# Building a Helical Binder Against a Putative HNH Endonuclease

The target is a putative HNH endonuclease from Dolichocephalovirinae, possibly one domain of a larger protein. The binder is an 80-residue helical minibinder.

Target sequence: MLRADPAEMRRHVFFRDQGVCAMCKKRWLYLDDAWQADHIEPLFLAFGDLAYWEPENVQVLCTDPCHKQKSADDMRKYGFVLKLTREQKKPQERRRLAERLG

Starting binder sequence: NKRKEIRDRILELFKELESKDEQRYLFLLLEIYAGGGKEITEKDKEEIFEIGKEDYGFSDAEAKKIINAVTEILELLQSQ

Computed backbone of the complex, before any changes:
Amino acid sequence: MLRADPAEMRRHVFFRDQGVCAMCKKRWLYLDDAWQADHIEPLFLAFGDLAYWEPENVQVLCTDPCHKQKSADDMRKYGFVLKLTREQKKPQERRRLAERLG
Amino acid sequence: NKRKEIRDRILELFKELESKDEQRYLFLLLEIYAGGGKEITEKDKEEIFEIGKEDYGFSDAEAKKIINAVTEILELLQSQ
């Protein structure tokens, strides 16, 4: 599935969008140019559901400045929740909680 | 549009919680019920309240706020 293969997702989005940055409209000619496959909507609402990796939620952005700016905006808006999605050192807590709730 | 409004409300509910521990508890509950597809019952709400007090040391008010937040978020997610 395109959702499970980052390299295939990158190729798909590049050709779908003809290498054009969604923010500044600069056109990139080559797949290995300085652009990023960026998630339009960050994955925080997924709560672990990988279905949020749909190609419709991915866009072409210039690595600099567009992707840097978009990433900074996302961190400003969603940063506290995005940190929660990293699940650092919480597998025991989640397991214990799930067991008590039955 | 509707999806953005739901996102903004969910973020607002997280921000209304005063501590990182409360936000982490709410997030874990959402992983269980929303991510796991589990229906939340009135008995579950009683358990969530008691676990919050016993294991996380939340006050009655904090535990109640968390119950209200998880309930509203699950309703918002179902309304899509």
């Amino acid at each position: 599935m395109l959702r499970a293969d980052p390299a295939e997702m990158r190729r798909h989005v590049f050709f779908r969008d003809q290498g054009v940055c969604a923010m500044c409209k600069k056109r990139w000619l080559y797949l290995d140019d300085a652009w990023q496959a960026d998630h339009i909507e960050p994955l925080f609402l997924a709560f672990g559901d990988l279905a949020y990796w749909e190609p419709e939620n991915v866009q072409v952005l210039c690595t600099d400045p567009c992707h840097k700016q978009k990433s900074a905006d996302d961190m400003r808006k969603y940063g506290f929740v995005l940190k929660l999605t990293r699940e650092q050192k919480k597998p025991q807590e989640r397991r214990r909680l799930a067991e008590r709730l039955g | 549009n509707k999806r953005k409004e739901i996102r903004d409300r969910i973020l607002e509910l997280f921000k209304e919680l005063e501590s990182k521990d409360e936000q982490r508890y709410l997030f874990l509950l959402l992983e269980i019920y929303a991510g796991g597809g589990k229906e939340i019952t009135e008995k579950d709400k009683e358990e969530i309240f008691e676990i919050g007090k016993e294991d996380y040391g939340f006050s009655d008010a904090e535990a109640k706020k968390i119950i209200n937040a998880v309930t509203e978020i699950l309703e918002l997610l179902q309304s899509q």

The site combines helices and loops on the target. Phe47, Phe80, Val81, Leu84, Leu97 and Leu101 give it greasy surface. Around them lie basic residues (Lys77, Lys90, Arg94, Arg96, Arg100) and acidic ones (Glu41, Asp49, Glu87, Glu93).

Every structure and every outcome here is computed; nothing was measured at the bench. Each candidate is compared with the running best, which is replaced only when a candidate is predicted to beat it.

## 1. Leu11 to Val, Leu29 to Ile, Ile51 to Asp, Asp55 to Thr

For the binder in complex with the target, the candidate carrying Leu11 to Val, Leu29 to Ile, Ile51 to Asp and Asp55 to Thr is predicted to be affinity-enhancing, and it becomes the running best. The starting design has no reliable modelled placement, so there are no old contacts to compare. Now Val11 on helix 1 rests against the target's Tyr78 and Phe80, and Ile29 on helix 2 meets Leu97. On helix 3, Asp51 forms salt bridges with Arg96 and Arg100, while Thr55 only grazes Arg96. Asp51's opposite charge probably suits that basic patch, but the four swaps cannot be separated.

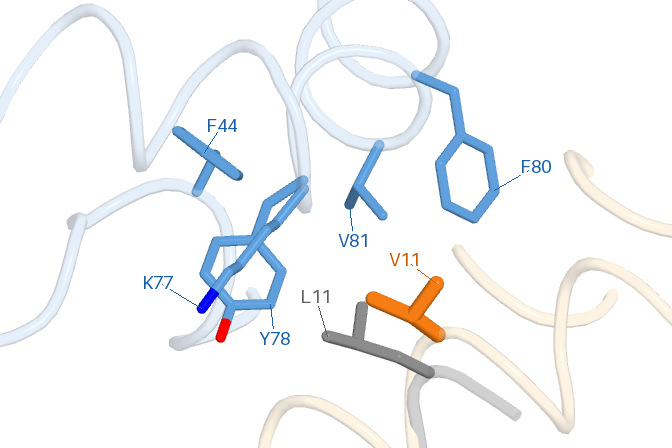
Close-up of Leu11 to Val, with the old side chain gray, the new one orange and the target's Phe44, Lys77, Tyr78, Phe80 and Val81 in blue. Each close-up shows one of several predicted models, with close polar atoms joined by dashes; some don't hold up in repeat predictions, and the text doesn't count them.

## 2. Ile10 to Trp, Tyr25 to Thr, Ile48 to Tyr, Tyr56 to Gln

In terms of binding the target, Ile10 to Trp, Tyr25 to Thr, Ile48 to Tyr and Tyr56 to Gln together presumably make the binder far inferior to the running best, which stays. Before the swaps, Ile10 lightly meets Phe47, Tyr25 covers Leu97, Ile48 covers Leu101, and Tyr56 hydrogen-bonds to Glu93. Afterwards the model finds no dependable placement, so no new contacts can be read. One likely factor is Thr25, which is too small and polar to replace an aromatic ring over Leu97.

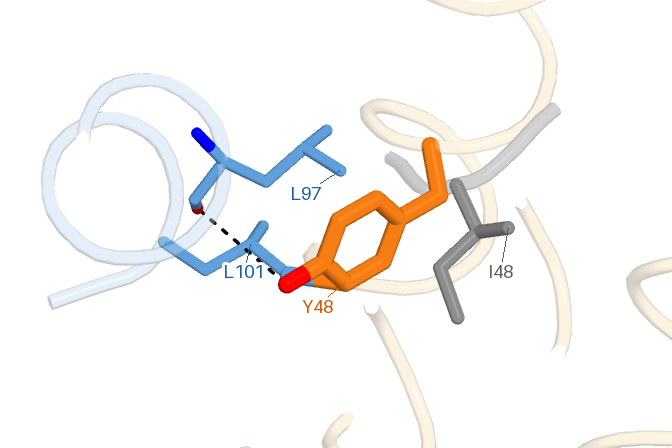
Close-up of Ile48 to Tyr near the target's Leu97 and Leu101.

## 3. Arg24 to Lys, Asp51 to Glu

It is Arg24 to Lys with Asp51 to Glu that is being evaluated, and the resulting binder is predicted to be looser than the running best, which is kept. In the running best, Arg24 on helix 2 touches and salt-bridges Glu87, and Asp51 on helix 3 pairs with Arg96 and Arg100. The candidate's placement is uncertain. Both swaps preserve charge, so charge alone does not explain the loss, and the contacts offer no clearer answer.

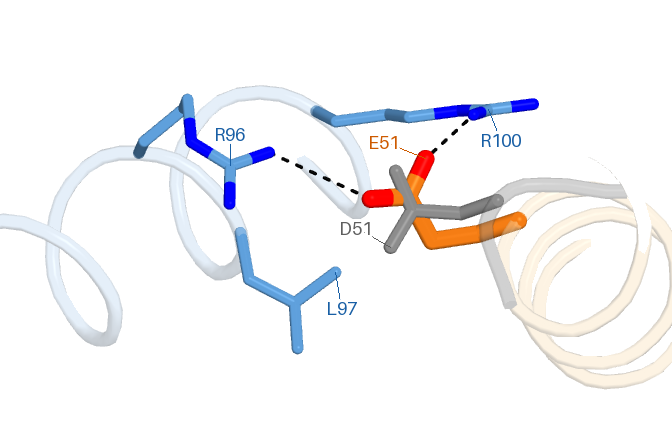
Close-up of Asp51 to Glu near the target's Arg96, Leu97 and Arg100.

## 4. Lys4 to Glu, Gln23 to Trp

Predicted binding after Lys4 to Glu and Gln23 to Trp is about the same, and the running best stays. On helix 1, Lys4 sits near the target's Lys77, an unfavorable pairing of like charges; Glu4 turns it into a salt bridge. On helix 2, Gln23 touches Leu84, and Trp23 reaches Phe80 as well. Elsewhere, Asp8 loses its hydrogen bond to Tyr78 and Arg24 its contact with Glu87. These losses may offset the gains.

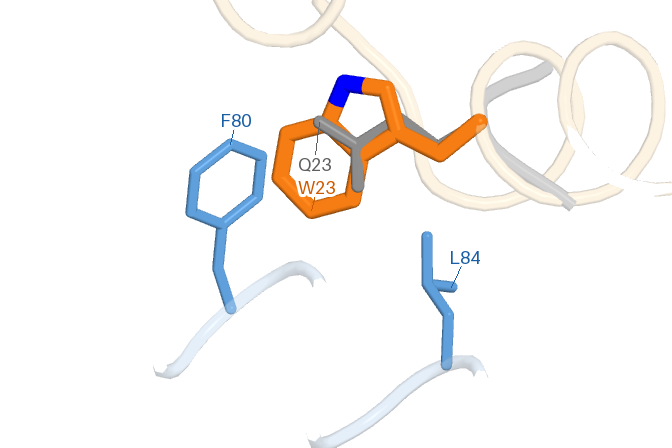
Close-up of Gln23 to Trp near the target's Phe80 and Leu84.

## 5. Lys15 to Gln, Tyr25 to Phe

For the binder in complex with the target, the candidate with Lys15 to Gln and Tyr25 to Phe is predicted to be roughly affinity-neutral, so the running best is unchanged. Gln15 on helix 1 still lies against Phe80, as Lys15 does, and Phe25 on helix 2 still covers Leu97. Keeping an aromatic ring at position 25 probably preserves what matters there. The binder's Leu77 loses its contact with Phe47, with no evident cost.

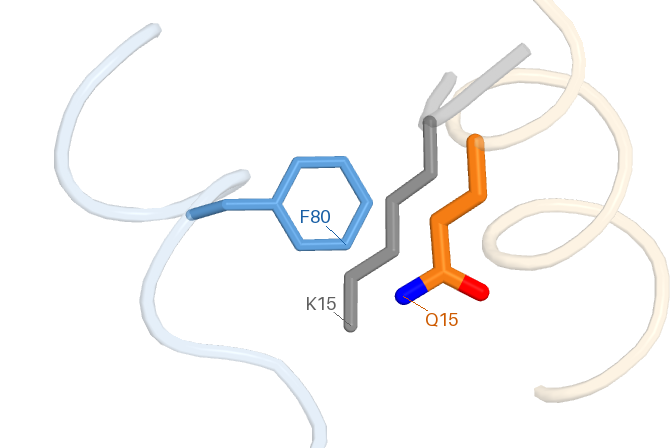
Close-up of Lys15 to Gln near the target's Phe80.

## 6. Val11 to Leu, Phe27 to Val, Asp51 to Ile, Thr55 to Asp

In terms of binding the target, Val11 to Leu, Phe27 to Val, Asp51 to Ile and Thr55 to Asp presumably leave the binder about on par with the running best, which is retained. Leu11 keeps Tyr78 and Phe80. Phe27, on helix 2, touches Phe47, Val81 and Thr85; Val27 touches Leu84 and Thr85 instead. Ile51 gives up the salt bridges to Arg96 and Arg100 but rests on Leu97, Arg100 and Leu101, while Asp55 gains a salt bridge with Arg100. Glu47 loses its own bridge to Arg100, and Arg24 gains one with Glu93. Greasy contact and the relocated charge may together compensate for losing Asp51.

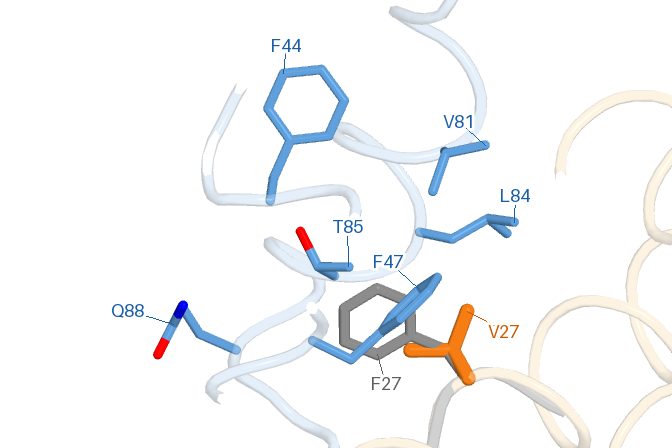
Close-up of Phe27 to Val near the target's Phe44, Phe47, Val81, Leu84, Thr85 and Gln88.

## 7. Lys4 to Arg, Asp8 to Pro, Phe14 to Glu, Glu54 to Pro

It is Lys4 to Arg, Asp8 to Pro, Phe14 to Glu and Glu54 to Pro that are being evaluated, and the resulting binder is predicted to be much looser than the running best, which stands. Phe14 on helix 1 touches Phe47, Phe80 and Leu84; Asp8 hydrogen-bonds to Tyr78, and Glu54 on helix 3 salt-bridges Arg100. None of this survives in a trustworthy placement. Glu14 would put a charge against a greasy patch, a plausible contributor among four inseparable swaps.

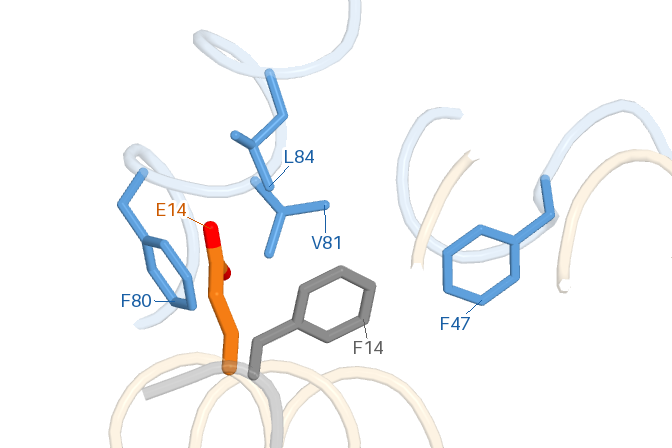
Close-up of Phe14 to Glu, laid onto the earlier design's pose, near the target's Phe47, Phe80, Val81 and Leu84.

## 8. Gln23 to Asp, Ile29 to Leu

Predicted binding after Gln23 to Asp and Ile29 to Leu is much weaker, and the running best stays. Both positions are on helix 2, where Gln23 touches Leu84 and Ile29 touches Leu97. The candidate has no reliable placement. Leu29 is as greasy as Ile29, and the old contacts do not explain so large a predicted drop.

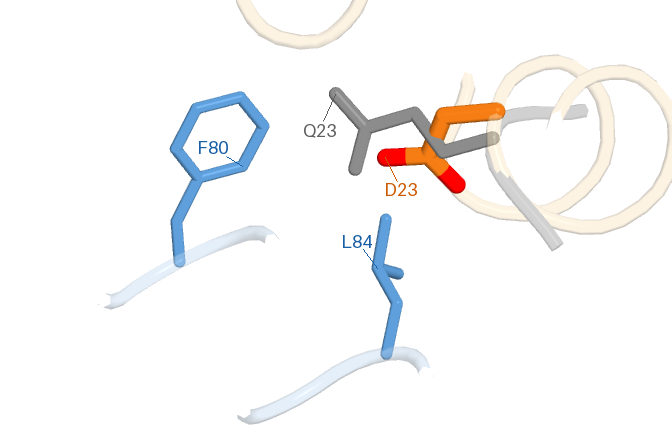
Close-up of Gln23 to Asp, laid onto the earlier design's pose, near the target's Phe80 and Leu84.

## 9. Ile10 to Phe, Val11 to Leu, Ile32 to Tyr, Tyr33 to Phe

For the binder in complex with the target, the candidate with Ile10 to Phe, Val11 to Leu, Ile32 to Tyr and Tyr33 to Phe is predicted to be affinity-reducing, and the running best is kept. On helix 2, Ile32 nestles against Leu97 and Ala98, and Tyr33 against Leu101. On helix 1, Ile10 lightly meets Phe47 and Val11 covers Tyr78 and Phe80. The new contacts cannot be read with confidence. Tyr32 may simply be too bulky for its spot, though the swaps came together.

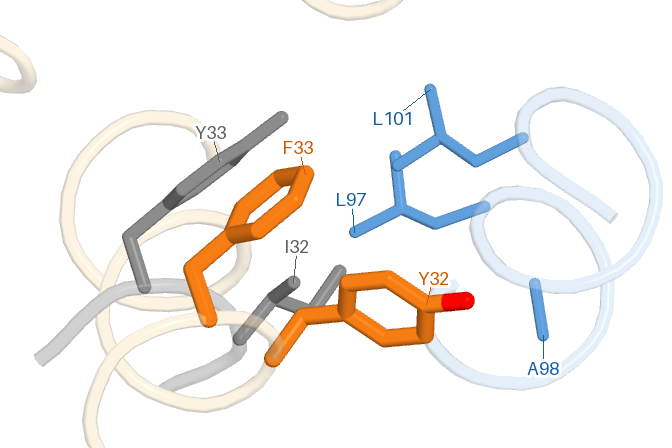
Close-up of Ile32 to Tyr and Tyr33 to Phe near the target's Leu97, Ala98 and Leu101.

## 10. Lys15 to Gly, Asp51 to Ile

In terms of binding the target, Lys15 to Gly with Asp51 to Ile presumably makes the binder inferior to the running best, which remains. Lys15 lies against Phe80, and Asp51 salt-bridges Arg96 and Arg100. The candidate's placement is unclear. Ile51 also appears in candidate 6 without a clear predicted loss, so Gly15, with no side chain to cover Phe80, is a reasonable suspect but not a proven one.

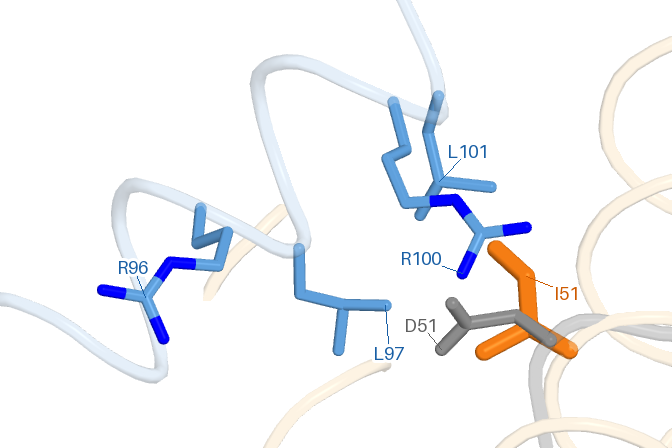
Close-up of Asp51 to Ile near the target's Arg96, Leu97, Arg100 and Leu101.

## 11. Phe14 to Trp, Arg24 to His, Leu28 to Lys, Leu77 to Ile

It is Phe14 to Trp, Arg24 to His, Leu28 to Lys and Leu77 to Ile that are being evaluated, and the resulting binder is predicted to be far looser than the running best, which holds. Before the swaps, Phe14 covers Phe47, Phe80 and Leu84, Arg24 pairs with Glu87, Leu28 rests on Glu93 and Arg94, and Leu77 on helix 4 touches Phe47. No dependable placement follows. Lys28 would bring positive charge close to Arg94, which may contribute.

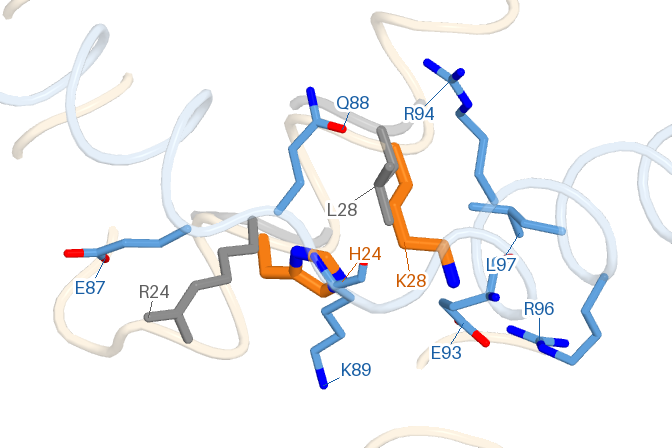
Close-up of Arg24 to His and Leu28 to Lys, laid onto the earlier design's pose, near the target's Glu87, Gln88, Lys89, Glu93, Arg94, Arg96 and Leu97.

## 12. Gln23 to Lys, Tyr33 to Ile

Predicted binding after Gln23 to Lys and Tyr33 to Ile is about the same, and the running best stays. Lys23 still touches Leu84, but Ile33 loses Tyr33's contact with Leu101. Arg24 also leaves Glu87, and Leu77 leaves Phe47. In return, the binder's Lys20 salt-bridges Glu87 and Ile32 reaches Arg94. The new charge pair may make up for the lost contacts.

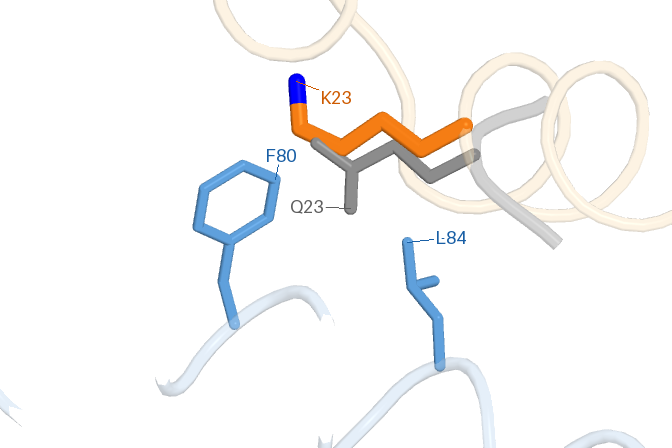
Close-up of Gln23 to Lys near the target's Phe80 and Leu84.

## 13. Lys15 to Phe, Lys20 to Tyr, Asp21 to Tyr, Thr55 to Asp

For the binder in complex with the target, the candidate with Lys15 to Phe, Lys20 to Tyr, Asp21 to Tyr and Thr55 to Asp is predicted to be strongly affinity-reducing, so the running best is unchanged. Lys15 lies against Phe80, but Lys20 has only slight contact with Leu84 and Glu87, Thr55 only slight contact with Arg96, and Asp21 none that is steady. The new placement is unreliable, and such modest old contacts do not explain the size of the drop.

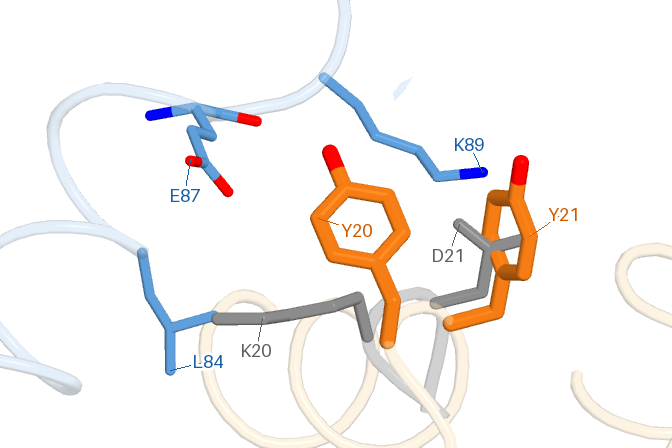
Close-up of Lys20 to Tyr and Asp21 to Tyr, laid onto the earlier design's pose, near the target's Leu84, Glu87 and Lys89.

## 14. Ala34 to Val, Leu77 to Arg

In terms of binding the target, Ala34 to Val with Leu77 to Arg presumably makes the binder far superior to the running best, and both swaps are carried forward. Ala34, at the end of helix 2, only brushes Asp49; Val34 rests on Phe47. On helix 4, Leu77 touches Phe47, whereas Arg77 salt-bridges Asp49, hydrogen-bonds to Tyr52 and to the backbone of Leu45 and Ala46, and lies against Tyr52. Leu28 and Glu31 also gain contacts with Lys90. Arg77's charge and hydrogen bonding probably suit this polar loop, but Val34's share is unknown.

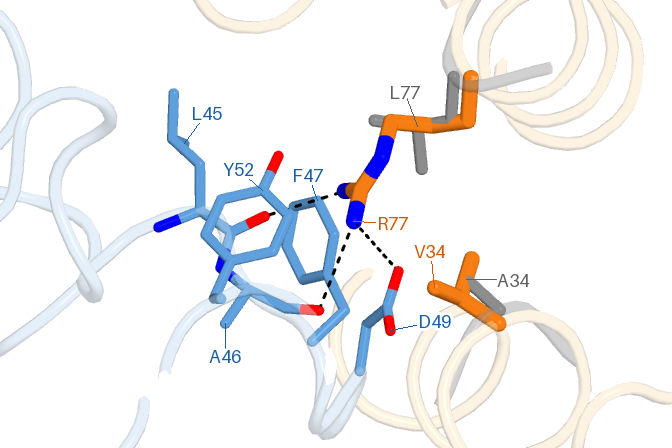
Close-up of Leu77 to Arg and Ala34 to Val near the target's Leu45, Ala46, Phe47, Asp49 and Tyr52.

## 15. Phe14 to Trp, Gln23 to His, Ile29 to Thr, Tyr56 to Ser

It is Phe14 to Trp, Gln23 to His, Ile29 to Thr and Tyr56 to Ser that are being evaluated, and the resulting binder is predicted to be much looser than the running best, which stays. Phe14 covers Phe47, Phe80 and Leu84, Gln23 touches Leu84, Ile29 touches Leu97, and Tyr56 hydrogen-bonds to Glu93. The candidate gives no dependable placement. Thr29 is more polar than Ile29 and probably a poorer partner for Leu97, though it is one swap of four.

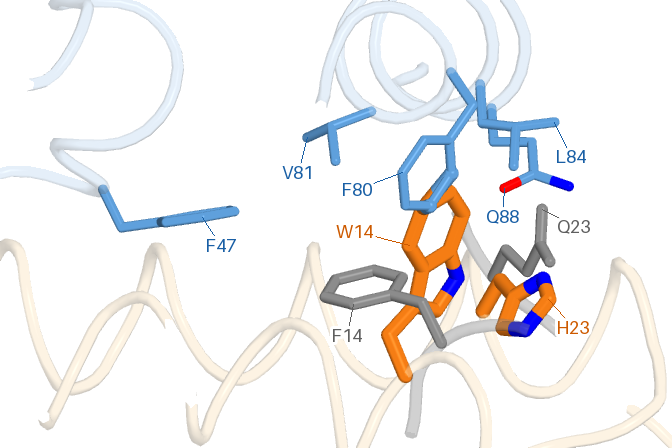
Close-up of Phe14 to Trp and Gln23 to His near the target's Phe47, Phe80, Val81, Leu84 and Gln88.

## 16. Arg7 to Asn, Thr55 to Asp

Predicted binding after Arg7 to Asn and Thr55 to Asp is much weaker, and the running best stays. Arg7 on helix 1 salt-bridges Glu41, hydrogen-bonds to Tyr78 and touches Glu41, Pro42, Leu45 and Tyr78. Asn7 keeps a hydrogen bond to Glu41, adds one to Tyr52 and still touches Leu45. Asp55 gains a salt bridge with Arg100, but Glu47 loses its bridge there and Asp51 its bridge to Arg96. Asn7 has no charge to pair with Glu41, which probably matters.

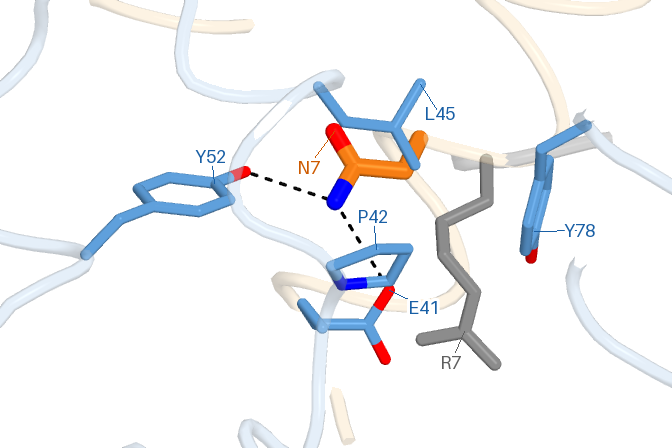
Close-up of Arg7 to Asn near the target's Glu41, Pro42, Leu45, Tyr52 and Tyr78.

## The overall best

The overall best is candidate 14, which combines Val11, Ile29, Asp51 and Thr55 with Val34 and Arg77. It is predicted to be far better than the starting design, with a confident modelled interface.

Final binder sequence: NKRKEIRDRIVELFKELESKDEQRYLFLILEIYVGGGKEITEKDKEEIFEDGKETYGFSDAEAKKIINAVTEILELRQSQ

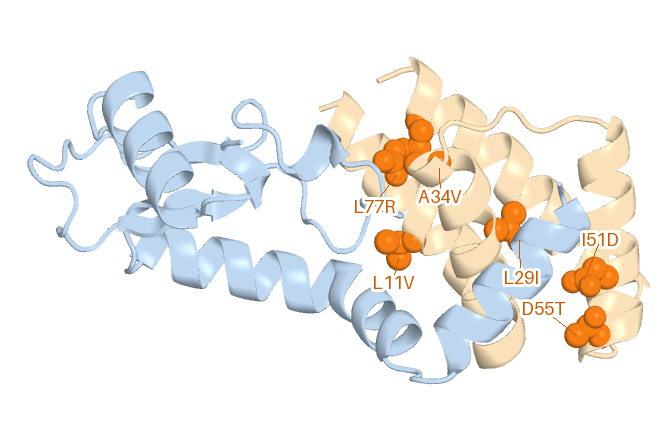
The whole final complex, with the target pale blue, the binder pale orange and the side chains that differ from the start shown as orange spheres.

## What this target wants from a binder

The predictions favor a greasy core flanked by well-placed charges. In the binder, Phe14 covers Phe47, Phe80 and Leu84, and both Glu and Trp there appear only in candidates predicted to be far worse. Position 25 seems to want an aromatic ring over Leu97: Phe is tolerated, while Thr appears in a losing group. Ile29 and Ile32 also serve the greasy surface around Leu97, and their replacements all fall in losing groups.

At the edges, opposite charge is favored. Arg7 faces Glu41 and Arg77 faces Asp49, while Glu47, Asp51 and Glu54 face Arg100. Asp51 is not strictly required, since Ile51 is tolerated in one combination. Position 23 is flexible, accepting Trp or Lys, though Asp and His appear in losing groups. Position 15 accepts Gln, but Gly and Phe appear in losing groups.

What to avoid, on these predictions, is charge against the Phe47 and Phe80 patch, loss of the positive charge at position 7, and added positive charge near Arg94. Because every candidate combines swaps, these are leanings to test one at a time, not settled rules.